Side chain swaps in a minibinder for a guanylate kinase-like domain

The target is a guanylate kinase-like domain-containing protein.

Target sequence: MHRTVQVPPDTTTSAAADNPSIKVPDDKGLKHVTSNASDSESSYRSQEEYVLSYEPVTQQEVNYTRPVIILGPMKDRINDDLISEFPDKFRSCVPHTTRLKRDDEVDARDYHFVMSREQMEKDIQDHKFIEAGQYNNHLYGTSVQSVREVAEKGKHCILDVSGNAIKRLQSTMLYPIAIFVKPKSVENILEINKRLTEDQGRKMFDRAMKLKQEFTEHFTAIVQGDSLEEIYNTVKIIIEEQSGPFIWVPAKEKL

Starting binder: GLEKYLEKIRKENVENYKKILEIALKSGIRLHFGQEFEPEEIEEILKSAESEEERKEYIRMIKEFEEEVMKEYKKIFEEYEKKYSQ

Modelled complex:
């Protein structure tokens, strides 16, 4: 039995160590690298739920196809399935790197190869990136322009990024469809992904709850399910419903 | 030797990491990090080994280096996040 769950985002959340990655190609294929944020307990465990932030909203027409950010358990599988099932509707963007191009790579296809580390550092400082990383002394990053290029070609840019990137994209008027896959319990995670140990499932659950707490106000939808198939089908419906051409955005006054 | 080479790489990586981490924190973006030798680099290191015993030692040294750099990155991240957290 398939379940559809659609819950508007709450206004209280805390920054959680989610588990995003930036594409890092090598001879062995793409690697998934994560960073840890502080593991400290929330100092506002019972209090954050009542702190509300809101703005008036207005409807806006968009001239691009919205990027898609999936957060929470099974995000990598869902991203891969969307691209595989609908290659005409979904794709990733071309990342930037300061690593030298290999002979079998093509500039502006595999990476935008940046010849100067200092230039990429400056571009990061100038807010041209929504996320970045350093691997083997080389910089990698997801640029706003690369996301925009996919969106303007009429495809949903699949972004494997942290929840922090949602705000960064919004500040550039690229409003993503941000879907949080909320696990019901540790047991729910283990049922959906049978490869995980109990300890891995518990860590994933804790990470998901921190992510919910920090970013709920930025989620377009929250999805739950008892199977990957149920969750995936719900995600597809949400993406179609949220594709526009009219979306709701915070209203802004000019002074 | 390999030890000198790894120490040079560690110094360069850590110095560059500190610089970009400060930029990222001030700019409000997440910075990810990792240290893992390219397969070609590993092959080059292992080709210089003169025995199977030395080859095994080089593999141990590479793994220990990667772990040590990751620990150092994490320590630096925690220090810098405290400093630039508002």
């Amino acid at each position: 039995m398939h379940r559809t769950v659609q819950v508007p985002p709450d206004t209280t959340t805390s920054a959680a160590a989610d588990n995003p990655s930036i594409k890092v190609p090598d001879d062995k294929g793409l690697k998934h690298v994560t960073s840890n944020a502080s593991d400290s307990e929330s100092s506002y465990r019972s209090q954050e739920e009542y702190v509300l932030s809101y703005e008036p909203v207005t409807q806006q027409e968009v001239n691009y196809t919205r990027p898609v950010i999936i957060l929470g358990p099974m995000k990598d599988r869902i991203n891969d399935d969307l691209i595989s099932e609908f290659p005409d509707k979904f794709r990733s963007c071309v990342p930037h790197t300061t690593r030298l191009k290999r002979d079998d790579e093509v500039d502006a296809r595999d990476y935008h190869f940046v010849m100067s580390r200092e230039q990429m550092e400056k571009d990061i400082q100038d807010h041209k990136f929504i996320e970045a990383g350093q691997y083997n002394n080389h910089l990698y990053g997801t640029s706003v322009q690369s996301v925009r290029e996919v969106a303007e070609k009429g495809k949903h840019c699949i972004l494997d990024v942290s929840g922090n990137a949602i705000k960064r994209l919004q500040s550039t008027m690229l409003y993503p469809i941000a879907i949080f896959v909320k696990p019901k319990s540790v047991e729910n995670i283990l049922e959906i992904n049978k490869r995980l140990t109990e300890d891995q499932g518990r860590k994933m659950f804790d990470r998901a709850m921190k992510l919910k707490q920090e970013f709920t106000e930025h989620f377009t939808a929250i999805v739950q399910g008892d199977s990957l198939e149920e969750i995936y089908n719900t995600v597809k419906i949400i993406i179609e419903e949220q594709s526009g051409p009219f979306i709701w955005v915070p209203a802004k006054e000019k002074l | 030797g390999l030890e000198k080479y790894l120490e040079k790489i560690r110094k360069e990586n850590v110095e560059n990491y500190k610089k970009i981490l400060e930029i990222a924190l001030k700019s409000g973006i997440r910075l990810h990090f990792g240290q893992e030798f390219e397969p070609e680099e590993i092959e080059e290191i292992l080709k210089s080994a003169e025995s199977e015993e030395e080859r095994k030692e080089y593999i141990r040294m590479i793994k220990e280096f990667e772990e040590e750099v990751m620990k150092e990155y994490k320590k630096i991240f925690e220090e810098y996040e405290k400093k630039y957290s508002q």

All structures and effects on binding described here come from computational prediction, not from laboratory measurement.

The first variant is p.Tyr17Phe, in the binder's first helix, where the tyrosine only grazes target Gln134. The calculation favors it, and it becomes the current lead. Phenylalanine makes equally little contact, but the binder shifts and its Gly28 backbone gains a hydrogen bond to target Arg168. Removing the hydroxyl may help indirectly, by changing how the helix settles.

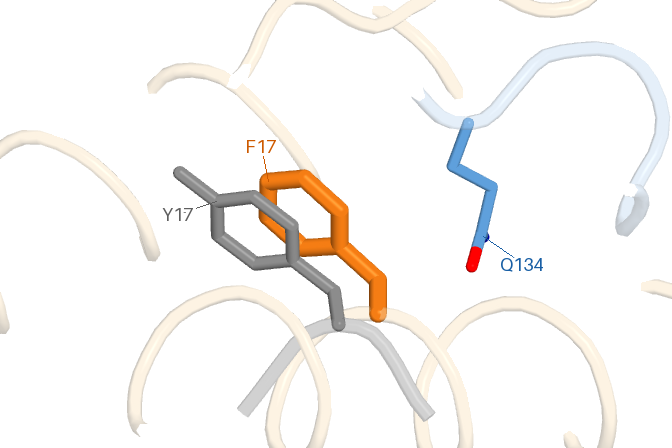
The p.Tyr17Phe swap beside Gln134, with the old side chain gray, the new one orange and target residues blue. In every panel, a dashed line is a polar contact in that particular model; the text goes by what most predictions agree on, which may be fewer bonds.

Next is p.Arg30Thr, in the loop before the binder's strand. The arginine rests against target Asn164 and shares a backbone hydrogen bond with Ala132. The calculation is indifferent, so the lead stays. In a shifted pose, threonine keeps that bond, packs against target Glu131 and Ser162, and hydrogen-bonds to Ser162 and Asn164. The backbone may matter more here than the side chain.

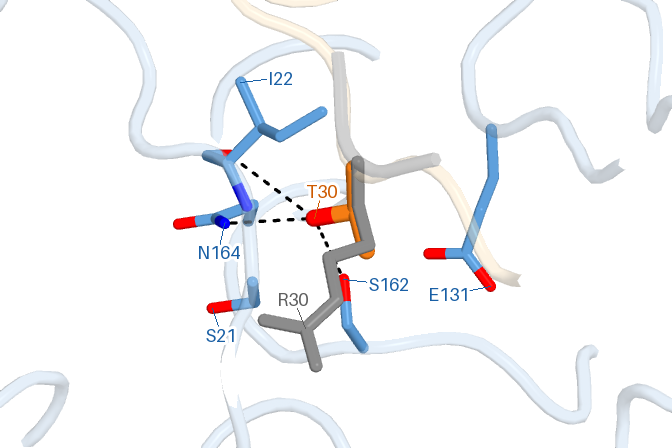
The p.Arg30Thr swap near target Glu131, Ser162 and Asn164, with the old binder laid onto the new pose.

In the same loop, p.Ile29Val shortens a side chain that lies against target Ile124 and Glu131. The prediction hardly moves, and isoleucine stays. Valine keeps both contacts and also touches target Arg168, so either branched, nonpolar residue seems adequate.

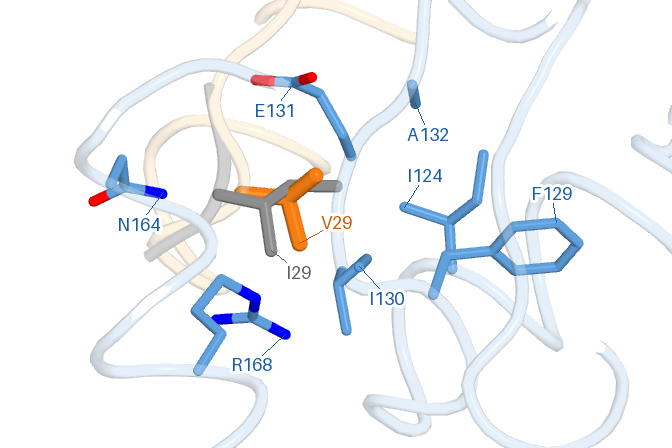
The p.Ile29Val swap among target Ile124, Glu131 and Arg168.

The variant p.Lys19Glu/p.Arg30Lys changes a first-helix lysine that forms a salt bridge with target Glu121, along with the arginine beside target Asn164. The pair is neither favored nor disfavored, and is not kept. Binder Glu19 now puts negative charge near Glu121, while Lys30 packs against target Glu131 and retains the backbone bond. The salt bridge may be dispensable, though one swap could be masking the other.

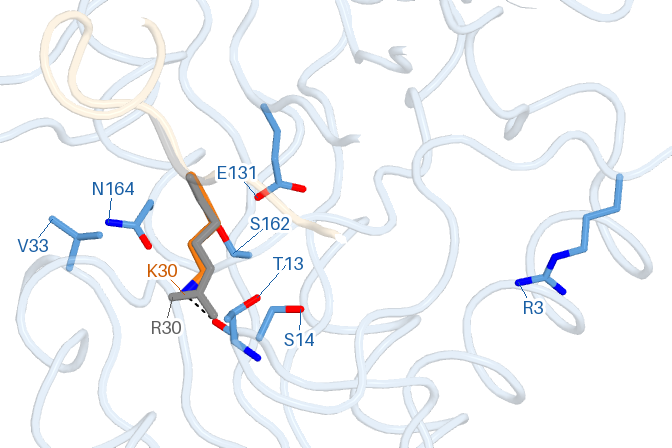
The p.Arg30Lys swap near target Glu131, Ser162 and Asn164.

In the binder's second helix, p.Glu41Asn replaces a glutamate that just brushes target Asn136. This comes out level with the current lead, which stands. Asparagine is similarly peripheral, which may explain the tie, although binder Gly28 loses its bond to target Arg168 and Ile29 comes away from target Ile124.

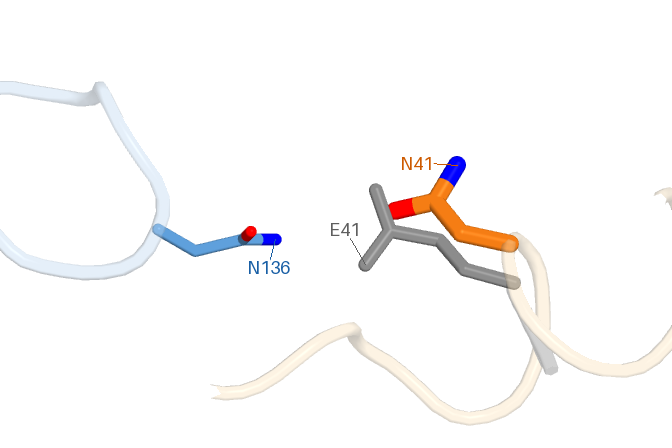
The p.Glu41Asn swap beside target Asn136.

The swap p.Asn16Glu alters a first-helix residue that packs against target Arg117 and Asn137, hydrogen-bonding to Arg117 through its backbone and also to Asn137. The calculation strongly disfavors it, and it is dropped. The model cannot place this binder with confidence, so there are no new contacts to interpret. A longer, charged side chain plausibly fits poorly where a compact, neutral amide sat.

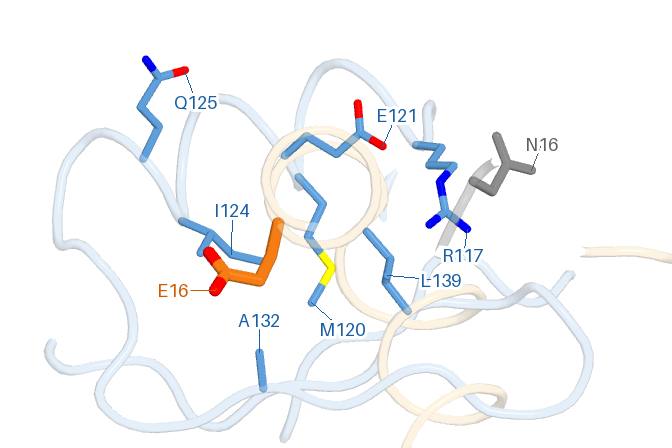
The p.Asn16Glu swap near target Arg117 and Glu121, with the variant laid onto the earlier pose.

The variant p.Asn16Glu/p.His32Gly combines that swap with one in the binder's strand. His32 hydrogen-bonds to target Glu131, packs against it and Gln6, Val7 and Tyr135, and pairs its backbone with Ala132 and Gln134. This too is heavily disfavored and discarded. In the shifted pose, glycine keeps only the backbone pairing. Binder Glu16 forms a salt bridge with target Arg117 but sits near Glu121, whose like charge may offset the gain. Since p.Asn16Glu fares so poorly alone, the cost of losing histidine remains unclear.

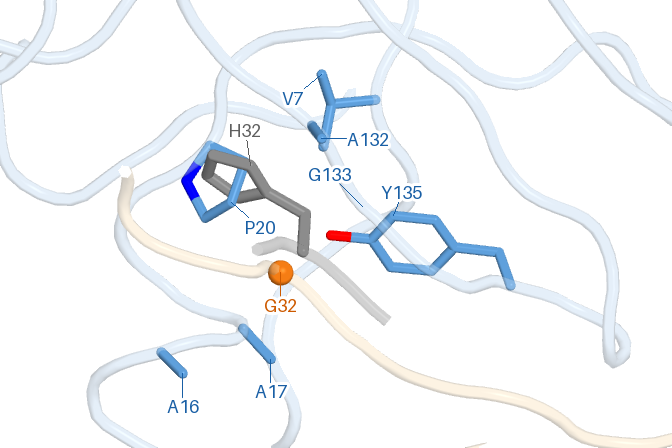
The p.His32Gly swap near target Val7, Ala132 and Tyr135.

With p.Glu12Ile/p.Phe17Tyr, two first-helix residues change, one skimming target Asn137 and the other Gln134. The calculation disfavors the pair, leaving the lead as it was. Both replacements remain marginal, but the binder moves, losing hydrogen bonds from its Asn13, Gly28 and Glu36 to target Asn137, Arg168 and Asn136, respectively. That fits the earlier preference for phenylalanine, though isoleucine may contribute.

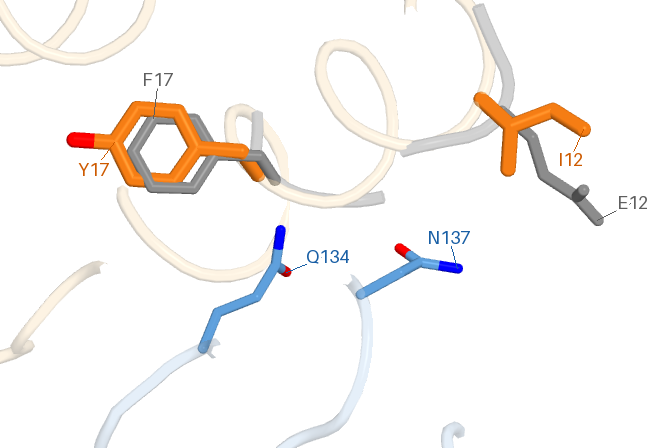
The p.Glu12Ile/p.Phe17Tyr swaps near target Asn137 and Gln134.

Back in the strand, p.Phe33Met replaces a ring that lightly touches target Gln134 and Tyr135. It is disfavored, and phenylalanine stays. Methionine grazes target Pro8 and Gln134 as the pose shifts. Binder Glu36 now meets target Tyr135, but His32 leaves it, and Gln35 loses its hydrogen bond to target Asn136. The rigid ring may support the strand better than a flexible chain does.

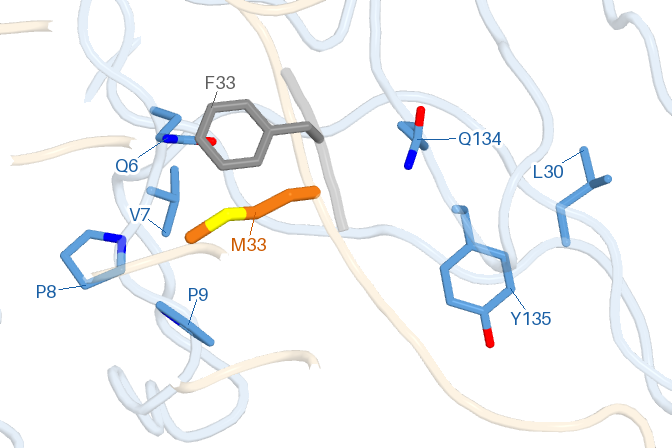
The p.Phe33Met swap near target Pro8, Gln134 and Tyr135.

The variant p.Ile20Val/p.Glu38Leu trims a first-helix isoleucine lying against target Glu121 and Leu139, and replaces a loop glutamate salt-bridged to target Arg102. The calculation favors it, making it the current lead, with Phe17 retained. Valine touches just Leu139, while leucine packs against target Arg99 and His138. The binder resettles, its Asn13 gaining hydrogen bonds to target Asn136 and the Asn137 backbone, while Gly28 loses its bond to target Arg168 and Gly34 its bond to Asn136. Leucine's nonpolar packing may outweigh the salt bridge, but neither swap is tested alone.

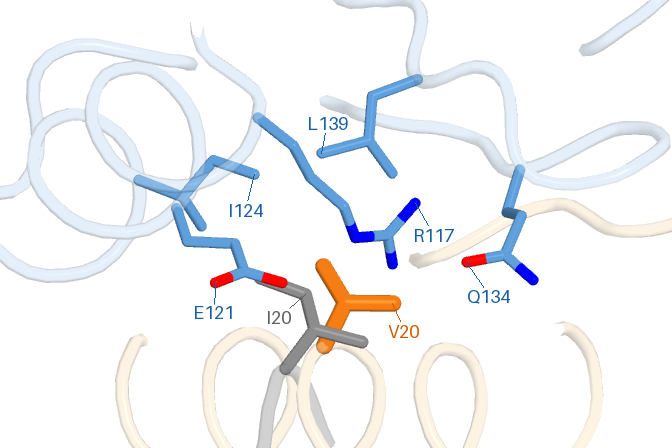
The p.Ile20Val swap near target Glu121, Ile124 and Leu139.

Two aromatic rings arrive with p.Ser27Phe/p.Arg30Trp. Ser27, at the end of the first helix, hydrogen-bonds to the backbone of target Ile124 and, through its own backbone, to Arg168. Arg30 now lies against target Glu131 and Ser162. The pair is strongly disfavored and set aside. Phenylalanine packs against target Gln125 and His127 but loses the Ile124 bond, and tryptophan adds contact with target Asn164. Binder Asn13 gives up part of its hold on target Asn136 and Asn137, suggesting that the added bulk displaces the helix.

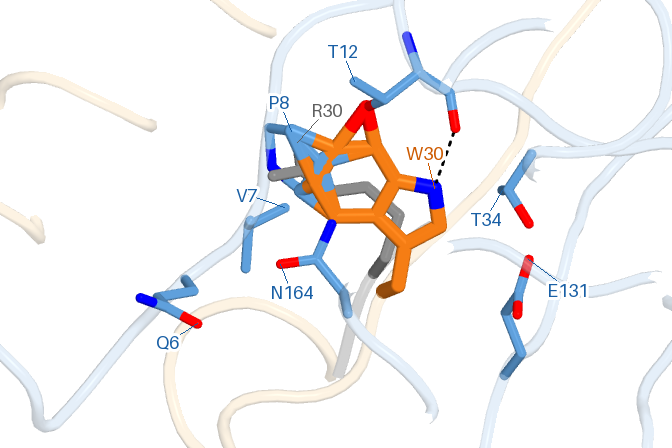
The p.Arg30Trp swap near target Glu131 and Asn164, with the old binder laid onto the new pose.

The variant p.Asn13Leu/p.His32Arg changes the first-helix asparagine that hydrogen-bonds to target Gln134, Asn136 and Asn137, and the strand histidine bonded to Glu131. The calculation comes down heavily against it, and the lead holds. No reliable pose emerges. Leucine cannot make side-chain hydrogen bonds, and arginine may be too long despite a charge that suits Glu131, but either swap could be responsible.

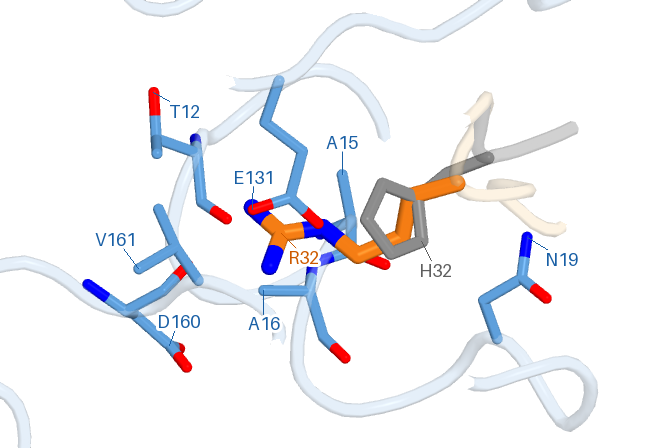
The p.His32Arg swap near target Glu131, Asp160 and Val161, with the variant laid onto the earlier pose.

In p.Ser27Tyr/p.Ser85Glu, the serine bonded to target Ile124 changes alongside one in the binder's tail that has no lasting target contact. This variant is sharply disfavored and is not carried forward. Like phenylalanine, tyrosine trades the Ile124 bond for packing against target Gln125 and His127, and binder Asn13 again loses contacts as the pose shifts. Binder Glu85 stays clear of the target, so the ring is the likelier cause, though it is not isolated.

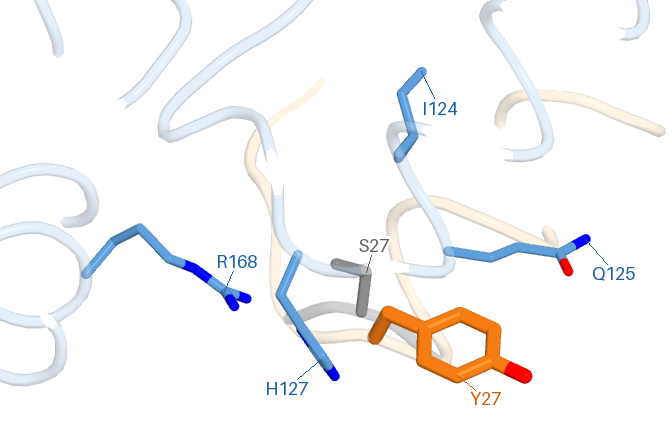
The p.Ser27Tyr swap among target Ile124, Gln125, His127 and Arg168.

The swap p.Phe17Asn replaces the first-helix ring, which now grazes target Arg117 and Gln134. It is strongly disfavored, so phenylalanine remains. Asparagine hydrogen-bonds to Arg117 and packs against Gln134, but the binder shifts and its Asn13 loses bonds to target Gln134 and Asn136, gaining one to Asn137. Together with the tyrosine result, this suggests that a fully nonpolar ring helps position the helix.

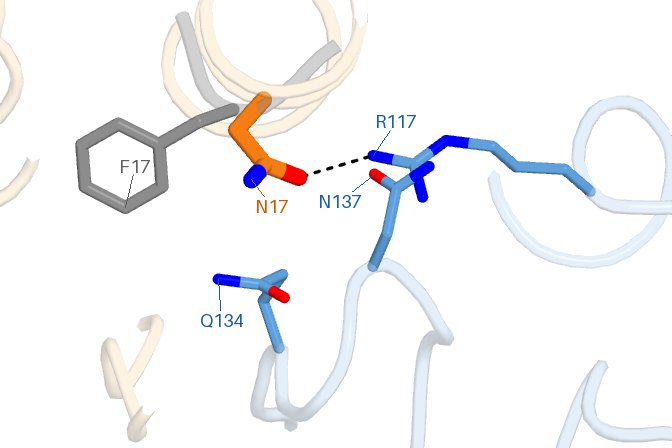
The p.Phe17Asn swap near target Arg117, Gln134 and Asn137.

The best design overall is p.Tyr17Phe/p.Ile20Val/p.Glu38Leu, which the calculation favors over the starting binder by a wide margin, with a confidently predicted interface.

Final binder: GLEKYLEKIRKENVENFKKVLEIALKSGIRLHFGQEFLPEEIEEILKSAESEEERKEYIRMIKEFEEEVMKEYKKIFEEYEKKYSQ

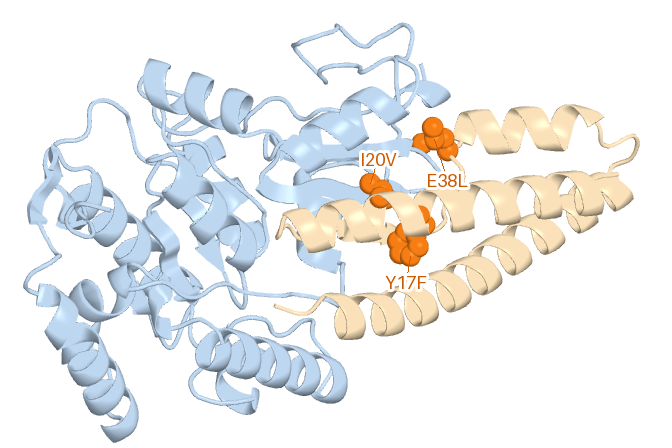
The final complex, with the target pale blue, the binder pale orange and the changed side chains as orange spheres.

For this target, the predictions favor a binder whose residues 30 to 34 run along the target's strand, pairing backbones with Ala132 and Gln134. They favor keeping His32 against target Glu131 and phenylalanine at binder position 33. On the first helix, compact, neutral amides at 13 and 16 suit the polar patch formed by target Arg117, Gln134, Asn136 and Asn137. Position 17 does best with phenylalanine despite its slight contact, and 27 appears to suit a small hydrogen-bonding residue.

Branched, nonpolar side chains at binder positions 20, 23 and 29 cover target Leu139 and Ile124, and leucine at 38 against target Arg99 and His138 is favored in combination with Val20. Binder positions 30 and 41, and perhaps 19, allow some variation. The predictions argue against glutamate at 16, polar groups at 17, methionine at 33, the pairing of Leu13 with Arg32, and probably large rings at 27. New local contacts are not enough when a swap disturbs the hydrogen bonds elsewhere along the interface.